A binder for this site on the aminomethyltransferase folate-binding domain-containing protein of a Chloroflexota bacterium faced a mixed chemical problem. The target's strands presented aromatic and aliphatic side chains, while neighboring loops offered carboxylates and exposed backbone. Covering such a surface means burying its nonpolar parts without stripping polar groups of water and leaving them unpaired.

Target sequence: MRSVLHRKHTDVGAKFERRGAWLVPSVYRSIDAEIDALGSALGFADISARGKLHLSGAVDDHVRFLTGAPLDPLHVAPVATGGAIARIARDWALVLVSPSAEGDVLRALEQQQRQGAMATDVSGALAGFLVAGPRLEDFLARTVTIDPADLLSGRCVAASWARIPAILVMKDLQEPAAEIYASSDYGRYAWGVLQSLAGTPVGWRALEAWGWK

Starting binder sequence: GRRRLEVYEDDDGNLVLEEDGRTIVRFPDPAEMLKVRTMIAAVRQRARRLRDDATLRMVITLVNGARYLLELRYNPDTGRIIVDVEELRPPR

The starting design, a 92-residue minibinder, met the target with its first helix and fourth strand. All structures and changes in binding were computed, and none was confirmed by measurement. Each mutant was compared with the parent sequence, meaning the best design up to that point.

## Mutant 1: K35F/A42N

Both substitutions lay in the binder's helix. K35 formed a salt bridge with target D91, made a backbone hydrogen bond to H54 and lay against W92, while binder A42 only grazed target D121, V122 and A125. Checked in silico, K35F/A42N looked like a severe downgrade and was discarded.

The mutant could not be placed reliably on the target. A rigid ring at 35 or a larger polar group at 42 may have crowded the interface, but their effects could not be separated.

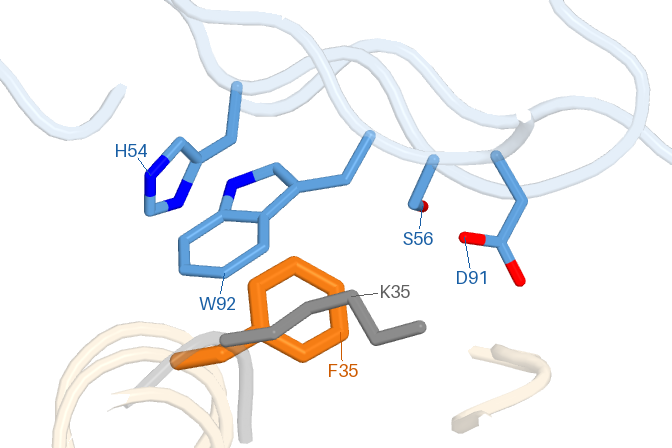
K35F is shown near target H54, S56, D91 and W92, with the old side chain gray, the new one orange and target residues blue. These views use one predicted model apiece and draw its polar contacts as dashes; a bond that most other predictions lack is treated as absent in the text.

## Mutant 2: A31S/M39Q

In the same helix, A31 brushed target W92 and A158, and M39 rested on target H54 and T120. When the A31S/M39Q mutant was compared with the parent sequence, its predicted binding was judged far worse, and it was dropped.

No dependable binding geometry emerged. Both substitutions added polarity, perhaps raising the cost of burying the helix, although neither could be blamed alone.

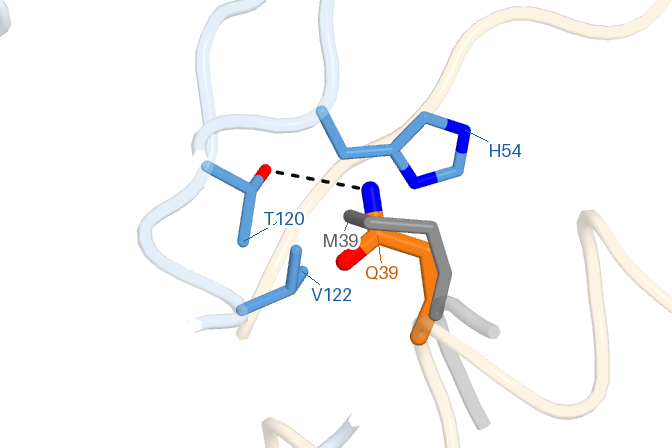
M39Q is shown with target H54, T120 and V122.

## Mutant 3: K35M

The binder was altered by K35M, which removed the charge paired with target D91 but left a flexible chain beside H54 and W92. Its predicted grip stayed about as it was, and lysine was retained.

Methionine lay against target H54 and W92. Binder P30, A31 and L34 gained contacts with target P165, W92 and A182, respectively, while binder T38 lost target H54, and binder T61 lost its packing and backbone hydrogen bond with target D91. Gains and losses may have balanced, and the salt bridge appeared dispensable.

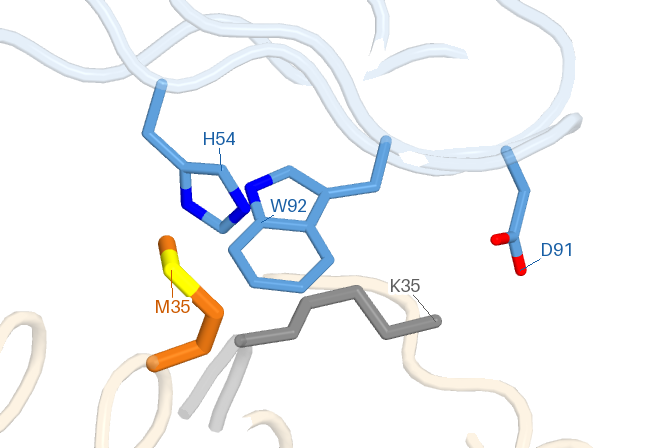
K35M is shown with target H54, D91 and W92.

## Mutant 4: K35Q

K35Q put a neutral amide in place of the lysine that touched target H54, D91 and W92. In silico, this looked like a large upgrade, and the mutant became the parent sequence.

Glutamine nestled against target H54 and W92. Binder P30 and M33 reached target P165, and binder A31 reached target W92, while T38 and T61 lost the same contacts as with methionine. Such similar contacts did not explain glutamine's advantage. Possibly an uncharged but polar group suited these partly polar surroundings better than either a charge or a nonpolar chain.

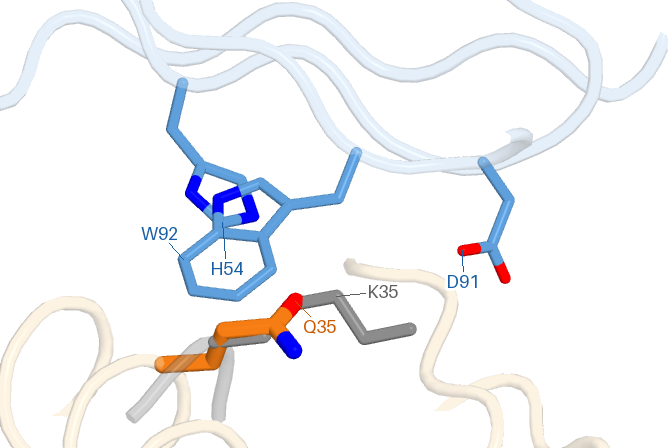
K35Q is shown with target H54, D91 and W92.

## Mutant 5: R57P

R57P replaced an arginine in the binder's fourth strand that leaned on target M118. Against the parent sequence, its computed binding was judged far worse, so arginine stayed.

The modelled complex had no trustworthy arrangement. Proline lacks an amide hydrogen and restricts backbone rotation, so it probably distorted the strand.

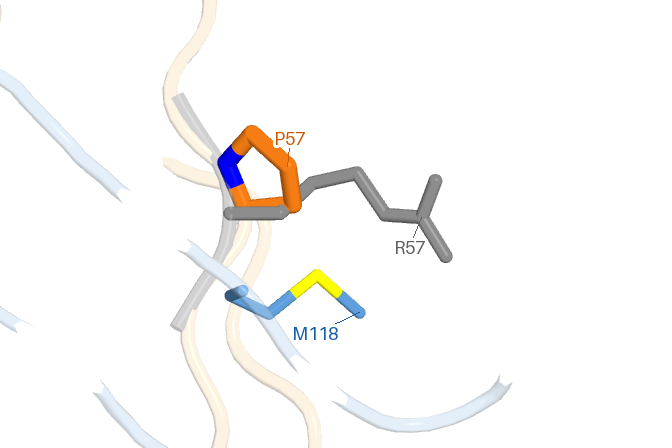
R57P is shown near target M118, with the mutant laid onto the parent's pose.

## Mutant 6: M33E

The binder's helix was altered by M33E, at a residue touching target P165. Its modelled grip was essentially unchanged, and the substitution was not kept.

Glutamate still touched P165, although binder R37 lost a hydrogen bond to target Y186. The methylene groups of glutamate may have been enough to stand in for methionine.

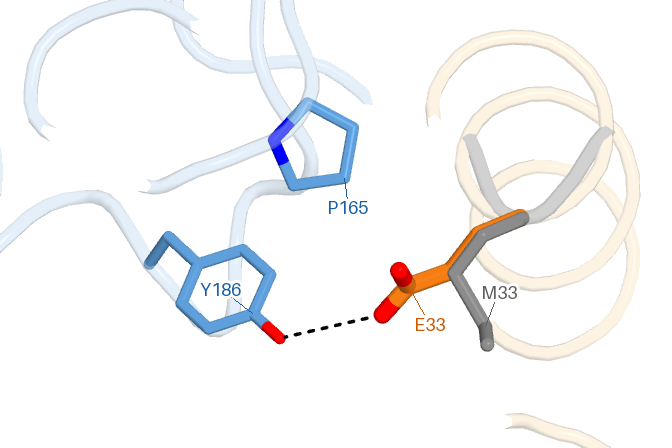
M33E is shown with target P165 and Y186.

## Mutant 7: A41N/V59Q

In the binder's helix, A41 sat against target A125. In its fourth strand, V59 touched target S56 and G57 and made a backbone hydrogen bond to S56. Checked computationally, A41N/V59Q looked like an upgrade, and both substitutions joined K35Q in the parent sequence.

N41 kept the A125 contact and added hydrogen bonds to target S183 and D185. Q59 retained the backbone bond and the G57 contact but no longer packed against S56. Elsewhere, binder R37 gained a salt bridge with target D185, and binder L69 met target M118. The new polar network was a plausible cause, but neither substitution was tested alone.

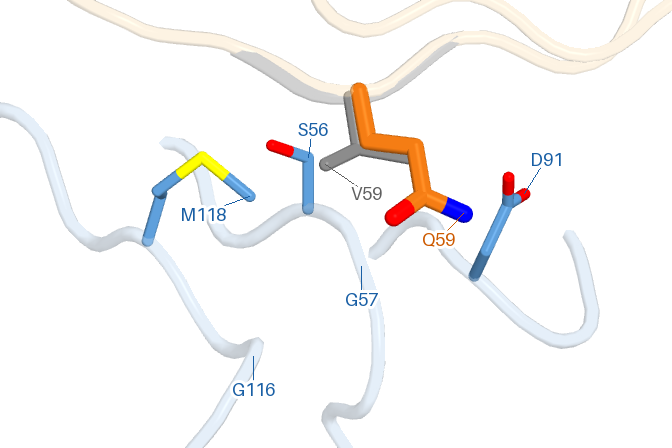
V59Q is shown with target S56, G57, D91, G116 and M118.

## Mutant 8: L34K

L34K placed a charge where the binder's helical leucine fitted among target P165, A166, I167 and A182. Compared with the parent sequence, the mutant was predicted to bind far worse and was rejected.

No reliable docked structure was obtained. Burying an ammonium group in this nonpolar patch would probably cost hydration without supplying a partner charge.

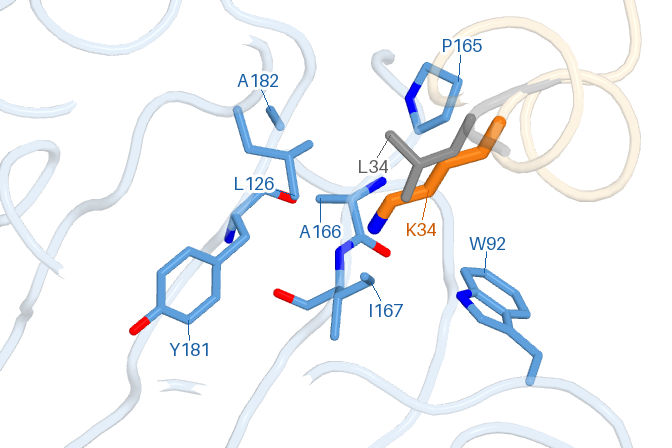
L34K is shown near target P165, A166, I167 and A182, with the mutant laid onto the parent's pose.

## Mutant 9: M33E/M58L

The binder was altered by M33E/M58L. Its M33 touched target P165, while M58, in the fourth strand, only skimmed target H54, S56 and M118. The predicted grip remained much the same, and the parent sequence stood.

E33 preserved the P165 contact, and L58 settled against target H54. Exchanging one nonpolar side chain for another perhaps changed burial too little to matter.

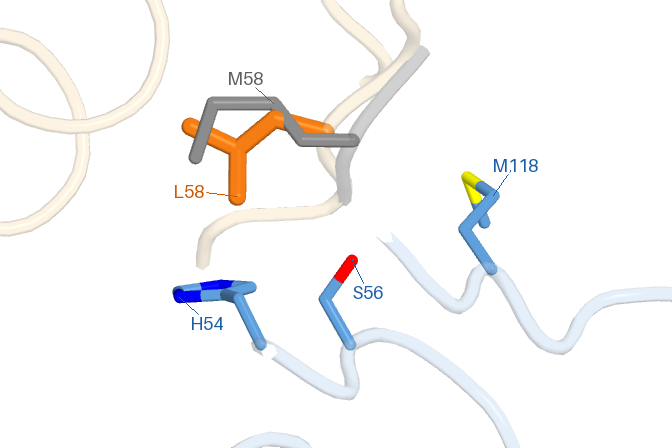
M58L is shown with target H54, S56 and M118.

## Mutant 10: V63A

V63A shortened a binder loop residue that had no persistent contact with the target. In silico it looked like a wash, and valine was kept.

Alanine made no lasting contact either, which probably explained the indifference.

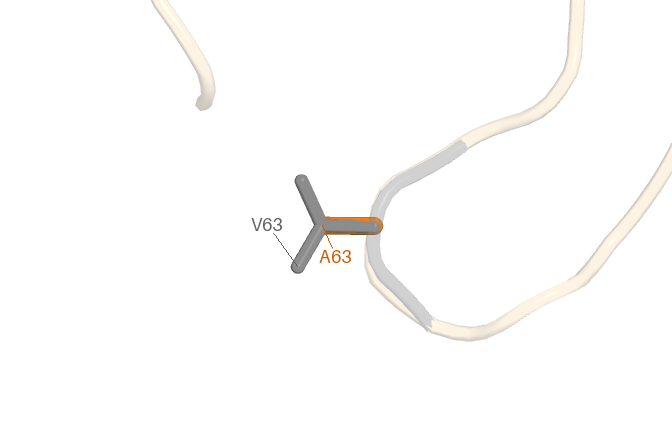
V63A is shown, with no target residue close enough to be drawn.

## Mutant 11: L34S/Q45E

L34S/Q45E changed two helix residues. Binder L34 filled the patch formed by target P165, A166, I167 and A182, while binder Q45 touched target G124 and hydrogen-bonded to the backbone of G124 and A125. The mutant's predicted binding was judged worse than that of the parent sequence, and it was set aside.

Serine reached only P165, and glutamate stayed against G124 without the hydrogen bonds. Binder Q35 traded packing on target H54 for a hydrogen bond, and binder R37 lost its salt bridge to target D185. Reduced nonpolar burial and the loss of an amide donor could each have contributed.

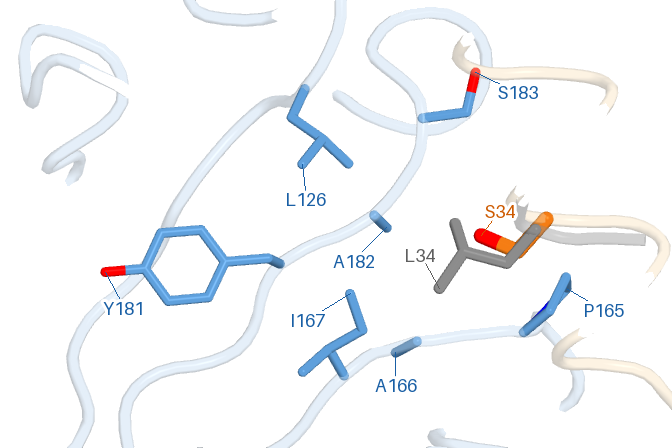
L34S is shown with target P165, A166, I167, A182 and their neighbors.

## Mutant 12: L72Y

The binder's fifth strand was altered by L72Y, at a position that did not consistently touch the target. Its expected grip was left about as it was, so leucine remained.

Tyrosine likewise found no stable partner on the target. Binder Q35 gained a hydrogen bond to target H54, and binder M58 moved against that histidine, but these adjustments apparently counted for little.

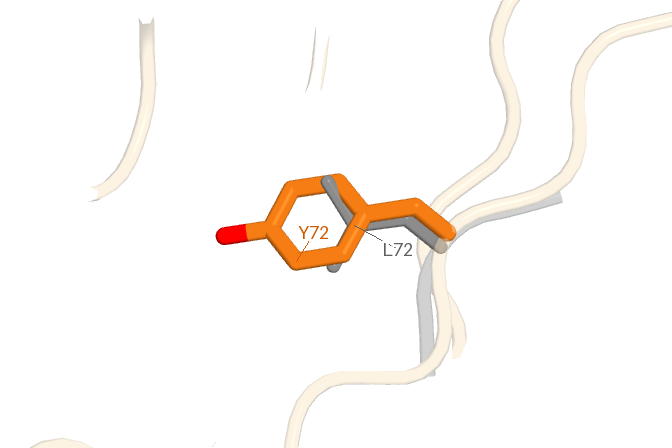
L72Y is shown, with no target residue near enough to be drawn.

## Mutant 13: L34N

L34N exchanged the binder leucine touching target P165, A166, I167 and A182 for a polar residue of similar shape. Checked in silico, it looked like a large downgrade and was not carried forward.

The binder shifted, leaving N34 against target W92. Binder P30 lost target P165, and binder R37 and N41 lost their bonds to target D185. Together with the lysine and serine mutants, this suggested that nonpolar burial at 34 held the helix in register for its polar contacts.

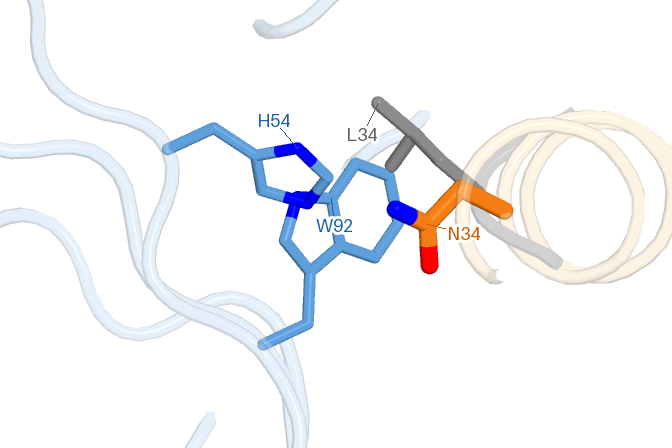
L34N is shown near target H54 and W92, with the old binder laid onto the new pose.

## Mutant 14: M58L

M58L alone replaced the binder methionine that lightly touched target H54, S56 and M118. Set against the parent sequence, its computed binding was judged roughly equivalent, and methionine stayed.

Leucine again met target H54, while binder Q35 gained a hydrogen bond to H54 and binder Q59 reached target M118. The position seemed to accept either nonpolar residue, and the extra contacts brought no clear predicted benefit.

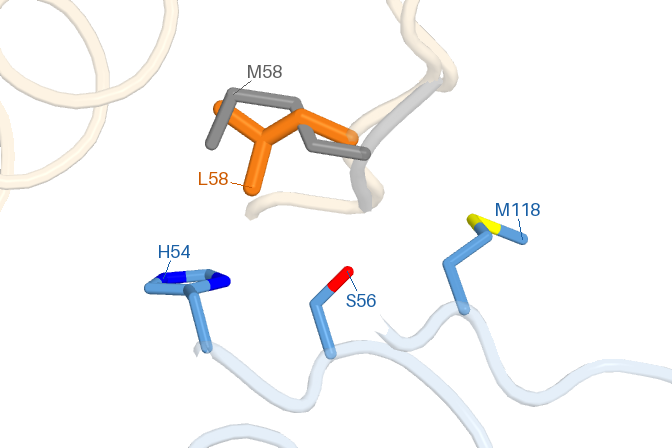
M58L is shown beside target H54, S56 and M118.

## Mutant 15: R57K

The binder was altered by R57K, which conserved the positive charge of the strand residue lying on target M118. Its predicted grip held about steady, and the substitution was not adopted.

Lysine made the same contact. Unlike proline, it presumably preserved both the strand's backbone geometry and a long aliphatic stem.

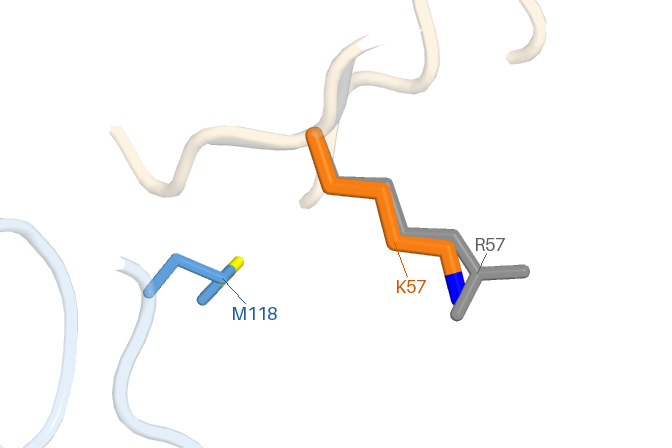
R57K is shown with target M118.

## What the target favored

The best design was mutant 7, which carried K35Q/A41N/V59Q and was predicted to bind far better than the starting design, with a confidently modelled interface.

Final binder sequence: GRRRLEVYEDDDGNLVLEEDGRTIVRFPDPAEMLQVRTMINAVRQRARRLRDDATLRMQITLVNGARYLLELRYNPDTGRIIVDVEELRPPR

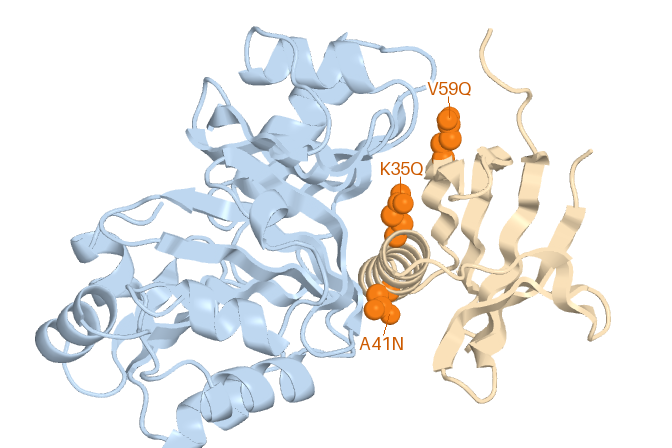
The final complex is shown with the target pale blue, the binder pale orange and the side chains that differ from the start as orange spheres.

The predictions favored a helix with a nonpolar anchor and neutral amides nearby. Binder L34 supplied the anchor on target P165, A166, I167 and A182, and glutamine was the best residue tried at binder position 35, against target H54 and W92. Binder T38 covered target V122 and L126, and binder M39 covered target H54 and T120. Among the polar contacts, binder N41 bonded to target S183 and D185, binder R37 paired with D185, and binder Q45 engaged the target backbone at G124 and A125. The preferences at 39, 41, 45 and 59 rested only on double mutants.

In the fourth strand, the predictions favored arginine or lysine at binder position 57, against target M118, and the best model held a backbone hydrogen bond from binder Q59 to target S56 and a hydrogen bond from binder T61 to target D91. Binder positions 33, 58, 63 and 72 tolerated the substitutions tried without benefiting from them. The predictions argued against a charged or polar residue at 34, proline at 57, and the combinations K35F/A42N and A31S/M39Q.